# Editing a nanobody against a Pseudomonas Xre-like antitoxin

The binder covers a surface with two parts: an extended stretch at the target's N-terminus, and a neighbouring patch of helices and loop where nonpolar side chains mix with polar and charged ones. The target is an antitoxin Xre-like helix-turn-helix domain-containing protein from Pseudomonas, and the binder is a nanobody (VHH). All structures and outcomes here are computed predictions, untested by experiment.

Target sequence: MATLATVRPARDLSKEQGVTGLRAALNILDKWQASSEQACRILRISRSTYTRARQRDPAWSVGLDTDQLQRISMVLNIHAALRLLFDNPDNVYGFPAMANHNAFFNGRAPLEIMAQGDMISLYETYRRIDALRGAQW

Starting nanobody: EVQLVESGGGLVQPGGSLRLSCTASGMISNAIEWGWYRQAPGNQRELAATILFTGEIDYADSVKGRFTISRDKNTVYLQMNSLKPEDTAVYYCHLFRFLRGGMVADYWGQGTQVTVSS

Predicted starting complex, target first:
């Protein structure tokens, strides 16, 4: 074993590292075709933060609280779960925007549920998508 | 878990070229940054080149124009041209990603030696 791994809480990230994570999550949300309003609700960020993060100004930074960092983490991990579930990128980036008839989604798109803005909706969406990797249907 | 395996180091004359490779195994689809740091004897480890998730590339000023980073699926490459003695260092592959539960991880390879000597 040659690889050294260091694991720590996201709240211990520098502002620069937090912004990098925020930009990654926003890139994913854009590929999922989330509107700016939906992205802001999912990550609990202001429109100003959304706009500034997307401008990619290297001098800009922002402090993100624990809740926001957890939301970023869930978006990234939903994306990772979708990459394991689907071989086709069209499905990886299309699945969250498509109506889903699984009992939890009940005809709604996963993105619609994520965009309700509360942590429980985001977490449950993550859990249900993550569970698909181990479920046989 | 994530495993990083570097290769491509060696001894080269000034002005020469080397190509480093770092192959990752495991889950890397949510990697934020992936690239190369280097450490010369007696110095602190410093950034050489990284690729961000967004595709943006960040180079240290000392290597701009001479080094080129690229990525192909689970491998990141560092093409090093016009090598100078001051490029002599151990080059470490580095990957940074978010984990579940609000955690983050930094992964470091064992390093590969690059020596530029006349």
């Amino acid at each position: 074993m040659a690889t050294l791994a260091t694991v720590r809480p996201a709240r211990d990230l520098s502002k620069e590292q937090g912004v990098t994570g925020l930009r990654a999550a926003l890139n994913i949300l854009d590929k999922w075709q989330a509107s700016s309003e939906q992205a802001c609700r999912i990550l609990r960020i202001s429109r100003s933060t959304y706009t500034r993060a997307r401008q990619r100004d290297p001098a800009w930074s922002v402090g993100l609280d624990t809740d926001q960092l957890q939301r970023i983490s869930m978006v990234l991990n939903i994306h990772a779960a979708l990459r394991l579930l689907f071989d086709n990128p069209d499905n990886v980036y299309g699945f969250p925007a498509m109506a889903n008839h699984n009992a939890f989604f009940n005809g709604r798109a996963p993105l619609e549920i994520m965009a309700q803005g509360d942590m429980i909706s985001l977490y449950e969406t993550y859990r249900r998508i993550d569970a698909l990797r181990g479920a046989q249907w | 878990e994530v495993q990083l395996v570097e290769s491509g180091g060696g001894l080269v004359q000034p002005g020469g070229s080397l190509r480093l490779s770092c192959t990752a195994s495991g889950m890397i689809s949510n990697a934020i940054e992936w690239g190369w740091y280097r450490q010369a004897p007696g110095n602190q480890r410093e950034l050489a080149a990284t690729i961000l998730f967004t595709g943006e590339i960040d180079y240290a000023d000392s290597v701009k124009g001479r080094f080129t980073i690229s990525r192909d699926k689970n491998t990141v490459y560092l093409q090093m041209n016009s090598l100078k003695p001051e490029d002599t260092a151990v080059y470490y592959c580095h990957l940074f990603r978010f984990l579940r539960g609000g955690m983050v991880a930094d992964y470091w390879g064992q390093g590969t030696q690059v020596t530029v000597s006349s």

Numbering runs sequentially along each chain, without an antibody numbering scheme. At the start, the binder's CDR3 and adjoining framework pair with the target's N-terminal strand, while CDR1, CDR2 and part of CDR3 rest on the helices. Each variant is compared with the reference, the best design so far.

## S29T

With S29T in CDR1, the predicted interface is likely better than that of the reference. Ser29 only grazes the target's His79 and Ala80, whereas Thr29 packs against Ala80. Threonine keeps the hydroxyl and adds a methyl group, which plausibly suits this small nonpolar spot. The binder's framework also gains contacts with the target's Met1 and Thr3. This variant becomes the reference.

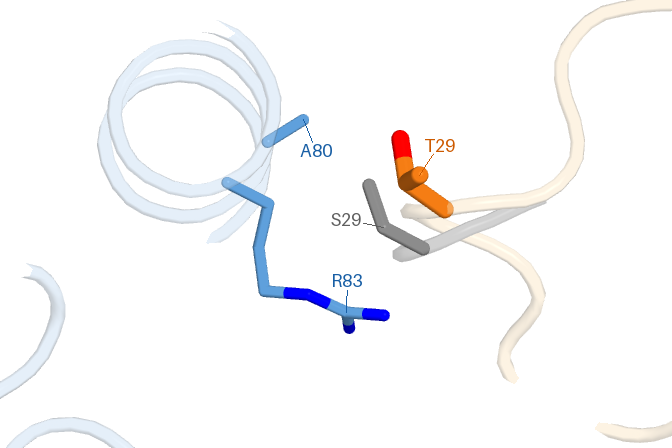
S29T near the target's Ala80 and Arg83, with the old side chain gray, the new one orange and target residues blue. Here and below, any dashes link polar atoms that lie close in one sampled model; only those that persist from model to model count as bonds in the text.

## D106N

After D106N in CDR3, predicted binding moves sharply downward. Asp106 makes a backbone hydrogen bond with the target's Thr6 and a salt bridge with Arg8. With Asn106, the binder has no reliable placement on the target. Asparagine is nearly the same shape but neutral, which points to the charge as the important feature.

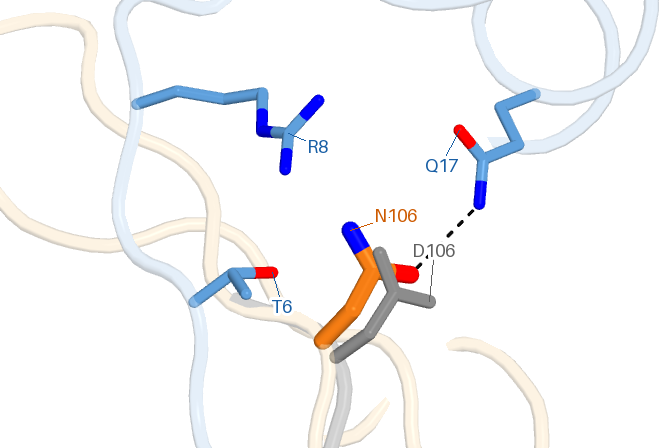
D106N with the target's Thr6, Arg8 and Gln17.

## Y107N

Y107N, at the next CDR3 position, loosens the modelled grip. Tyr107 lies against the target's Thr3 and Ala5, but Asn107 merely brushes Leu4 and Ala5. The binder's own Leu4 also stops packing on Thr3. A short polar side chain probably cannot cover the strand as a broad ring does.

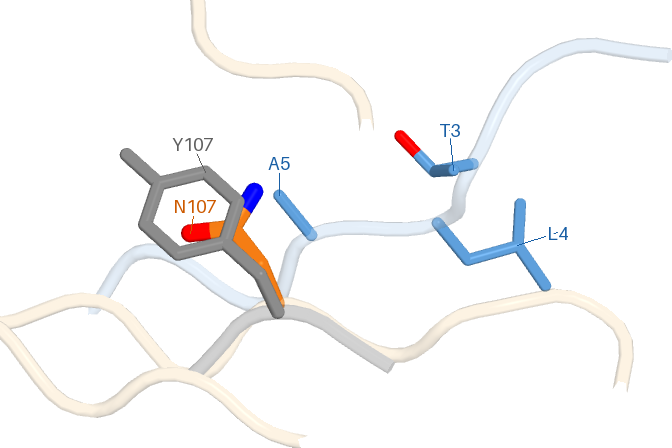
Y107N with the target's Thr3, Leu4 and Ala5.

## D106A

D106A is predicted to make the binder far less sticky. Alanine cannot form the salt bridge with the target's Arg8, and again no trustworthy bound arrangement emerges, so there are no new contacts to interpret.

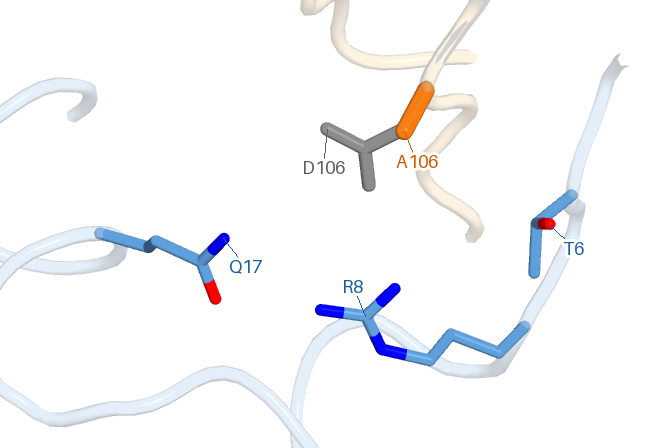
D106A with the target's Thr6, Arg8 and Gln17.

## Y107R

The computed interface with Y107R is much worse than the reference's. Arg107 keeps the contact with the target's Ala5 but gives up Thr3, and the binder's Leu4 loses both its backbone hydrogen bond and its packing with Thr3. Length alone seems a poor substitute for the ring, which may help hold the target's N-terminus against the framework.

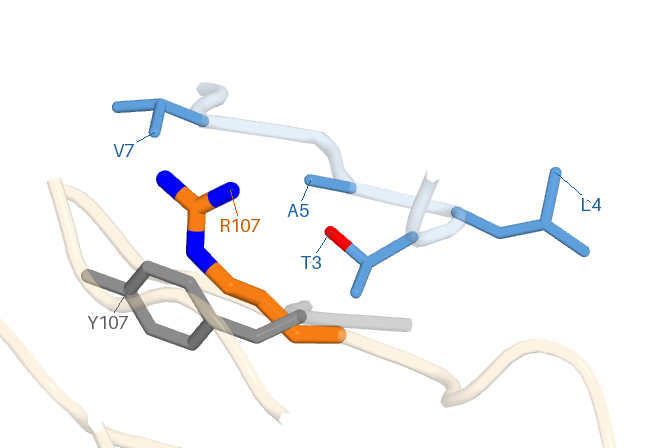
Y107R with the target's Thr3, Leu4, Ala5 and Val7.

## F53V

F53V in CDR2 moves predicted binding upward. Phe53 packs against the target's Ala24, Ile28 and His79, while Val53 keeps only His79. However, the binder's Thr54 now hydrogen-bonds to Asn27 and packs against Ile28 and Lys31. The smaller side chain may let the loop settle closer to the helix, outweighing the loss of the binder's Glu56 salt bridge to Arg56 and Leu99 contact with Val7. The reference now carries S29T+F53V.

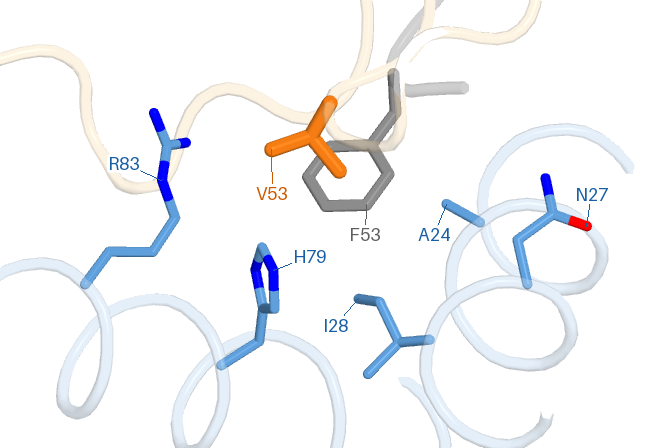
F53V with the target's Ala24, Asn27, Ile28, His79 and Arg83.

## V53S

Changing the same position by V53S greatly loosens the predicted grip. Serine trades valine's packing on the target's His79 for a backbone hydrogen bond with Arg83. The two contacts lost with F53V return, but the binder's Glu33, Thr54 and Glu56 lose packing on Thr20, Lys31 and Asn27, respectively. Taken together, the variants suggest that this position prefers a compact but still nonpolar side chain.

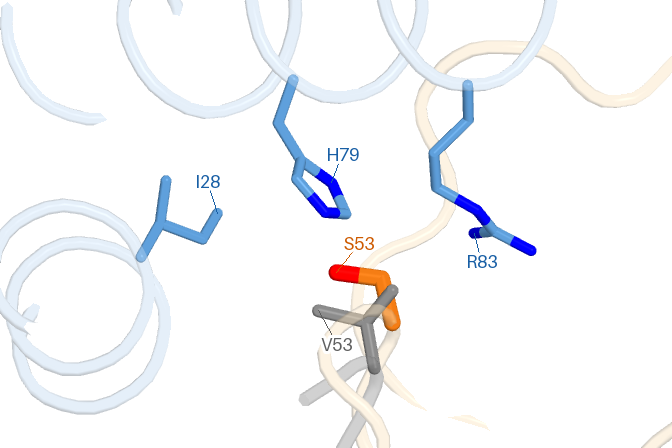
V53S with the target's Ile28, His79 and Arg83.

## E33V

E33V in CDR1 leaves the binder less sticky in the prediction. Both side chains pack against the target's Thr20. Elsewhere, the binder's Phe96 loses Thr20 and Leu99 regains Val7. These small shifts do not clearly explain the decline.

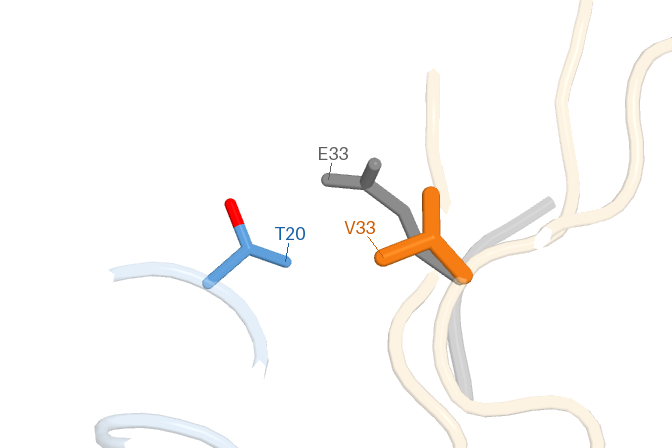
E33V with the target's Thr20.

## D106A on the S29T+F53V background

On this newer reference, D106A again gives a far worse predicted interface. Here Asp106 also hydrogen-bonds to the target's Gln17. Ala106 retains the backbone bond with Thr6 but loses both Arg8 and Gln17, and the binder's Thr54 and Glu56 lose their hydrogen bonds to Asn27. Backbone pairing alone appears insufficient at this position.

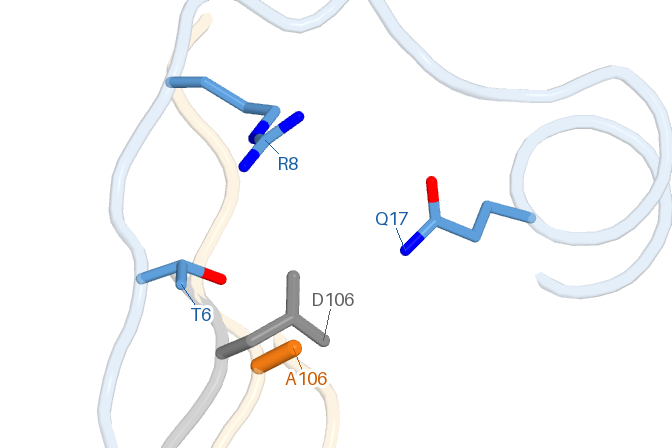
D106A with the target's Thr6, Arg8 and Gln17.

## D106G

With D106G, computed binding drops steeply, and the complex has no dependable arrangement. Glycine removes the side chain that reaches the target's Arg8 and Gln17, and may also make the strand more flexible. The missing carboxylate is what all three replacements have in common.

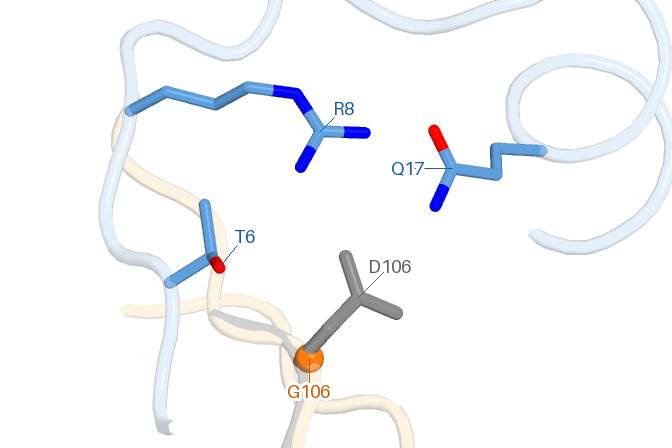
D106G with the target's Thr6, Arg8 and Gln17.

## D58G

D58G in CDR2 slackens the modelled grip considerably. In the reference, Asp58 forms a salt bridge with the target's Arg56, whereas Gly58 makes no lasting contact. The binder's Ile57 also loses its backbone hydrogen bond to Arg56, and Ile32 and Val53 lose Ala24 and His79. The charge pair probably helps position the whole loop.

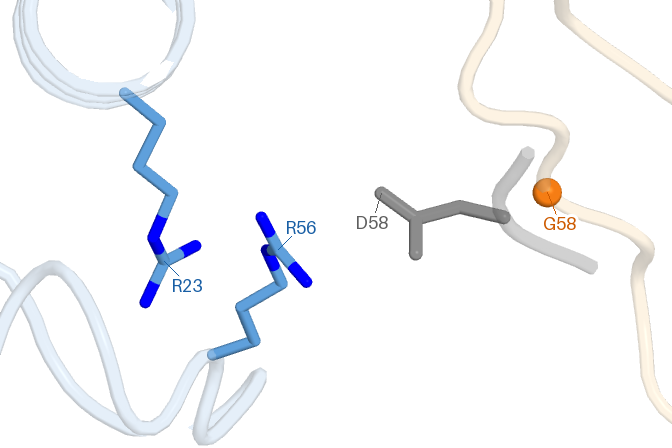
D58G with the target's Arg23 and Arg56.

## E56L

E56L, also in CDR2, is expected to make the binder much less sticky. The binder's Glu56 hydrogen-bonds to and packs against the target's Asn27. Leu56 instead rests on the target's Arg56. Leucine can neither accept a side-chain hydrogen bond nor complement a positive charge, so it seems ill suited to this polar patch.

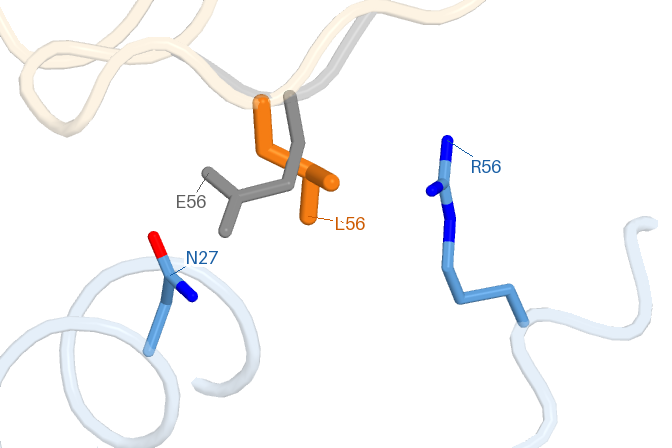
E56L with the target's Asn27 and Arg56.

## I57F

The predicted interface with I57F is likely worse than the reference's. Ile57 hydrogen-bonds through its backbone to the target's Arg56, while Phe57 has no stable target contact. The binder's Val53 shifts from His79 to Ala24 and Ile28, and Glu56 stops packing on Asn27. The bulkier ring may act indirectly, by reshaping CDR2.

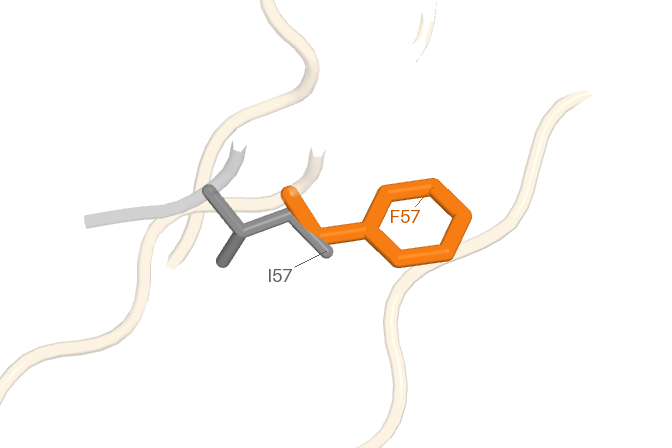
Close-up of I57F, with no target residue near enough to be drawn.

## D58S

D58S moves predicted binding downward, though less steeply than D58G. Ser58 hardly reaches the target's Arg56, and the salt bridge is gone. The binder's Ile32, Val53 and Phe98 lose packing on Ala24, His79 and Gly21. Serine may preserve the loop's shape better than glycine, but neither supplies the charge.

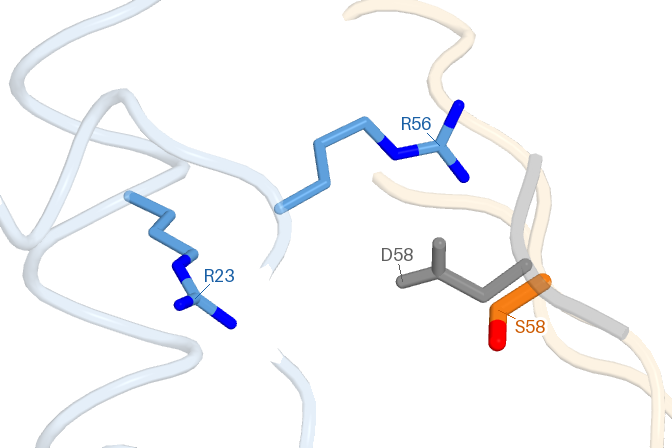
D58S with the target's Arg23 and Arg56.

## G102V

G102V in CDR3 keeps the modelled grip about as it was. Valine preserves glycine's backbone hydrogen bond with the target's Ala10 and adds packing on Ala10, Leu69 and Gln70, while the binder's Met103 loses Val7. There appears to be room for a side chain, but filling it with valine brings no clear gain. The reference keeps glycine.

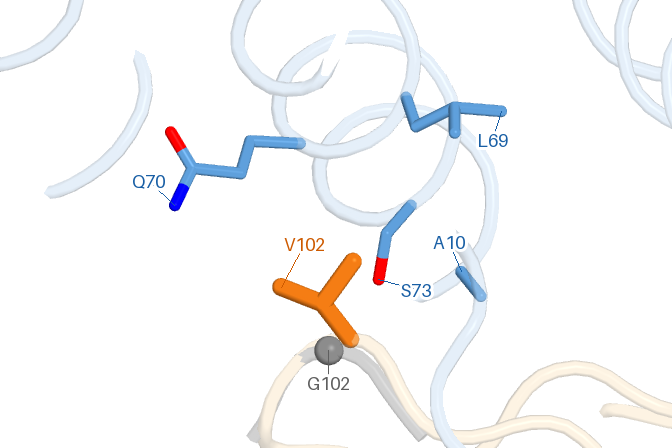
G102V with the target's Ala10, Leu69, Gln70 and Ser73.

## F98E

F98E in CDR3 is predicted to leave the binder about as sticky as before. Phe98 packs against the target's Leu13, Gly21, Ile72, Ser73 and Leu76. Glu98 keeps only Ser73, to which it also hydrogen-bonds. Elsewhere, the binder's Asn30 gains a hydrogen bond to Asn77 and Arg100 loses one to Tyr126. New polar contacts may offset the lost packing, although the contacts do not fully explain such tolerance. The edit is not carried forward.

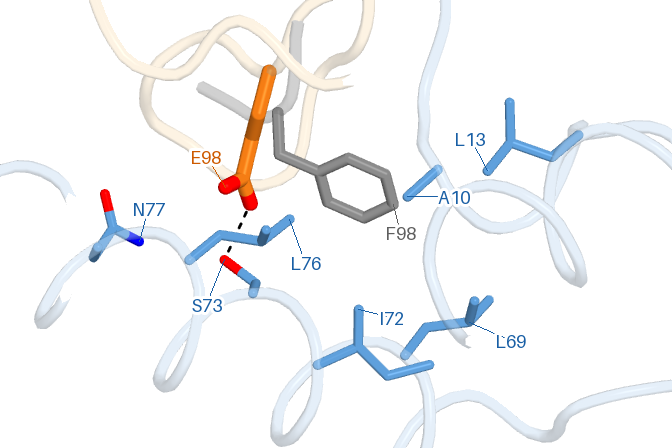
F98E with the target's Ala10, Leu13, Leu69, Ile72, Ser73, Leu76 and Asn77.

## V104F

With V104F in CDR3, the computed interface is likely better than the reference's. Like valine, Phe104 makes a backbone hydrogen bond with the target's Arg8 and packs against Ala10 and Leu13, though it no longer packs on Arg8. The binder's Phe98 moves from Leu13 and Gly21 toward Asn77, and Leu52 gains Arg23 and Ala24 as Ile32 loses Ala24. The ring may fill the nonpolar space by Leu13 more fully, or the gain may come from this wider repacking. The edit is kept.

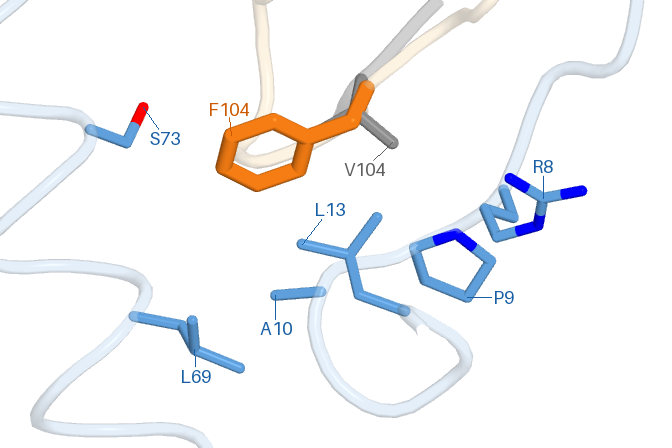
V104F with the target's Arg8, Pro9, Ala10, Leu13, Leu69 and Ser73.

## The final design

The best design overall is S29T+F53V+V104F. It is predicted to bind far better than the starting nanobody, and its interface is modelled with confidence.

Final nanobody: EVQLVESGGGLVQPGGSLRLSCTASGMITNAIEWGWYRQAPGNQRELAATILVTGEIDYADSVKGRFTISRDKNTVYLQMNSLKPEDTAVYYCHLFRFLRGGMFADYWGQGTQVTVSS

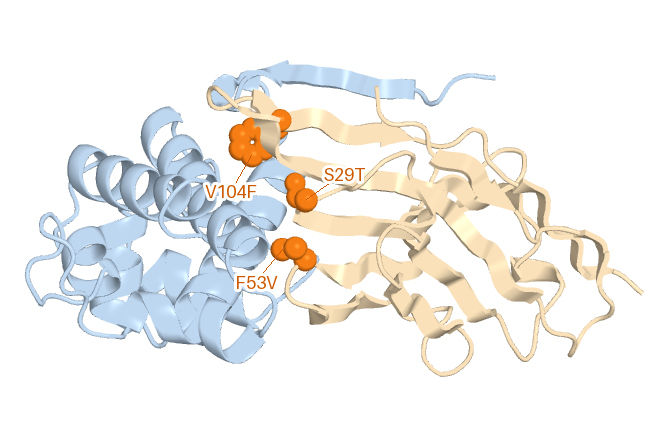
The final complex, with the target pale blue, the binder pale orange and the side chains that differ from the start as orange spheres.

## What this target wants from a binder

Along the target's N-terminal strand, the predictions favor backbone pairing through binder positions 102, 104, 106 and 108, supported by the right side chains. These are aspartate at 106 for the target's Arg8 and Gln17, tyrosine's broad ring at 107 over Thr3 and Ala5, and a large nonpolar group at 104 against Ala10 and Leu13.

Around the target's Asn27 and Arg56, they favor acidic side chains at binder positions 56 and 58, with isoleucine between them. Near the helices, they prefer threonine at 29, glutamate at 33 and a compact nonpolar residue at 53, which seems to help Thr54 reach the target. Binder positions 98 and 102 each tolerate the one substitution tried.

The predictions argue against removing the negative charge at binder positions 56, 58 or 106, replacing the ring at 107 with asparagine or arginine, putting serine at 53, or enlarging 57 to phenylalanine. Extra contacts at the edited residue do not ensure a predicted gain, so an edit is best judged together with what happens to its neighbours.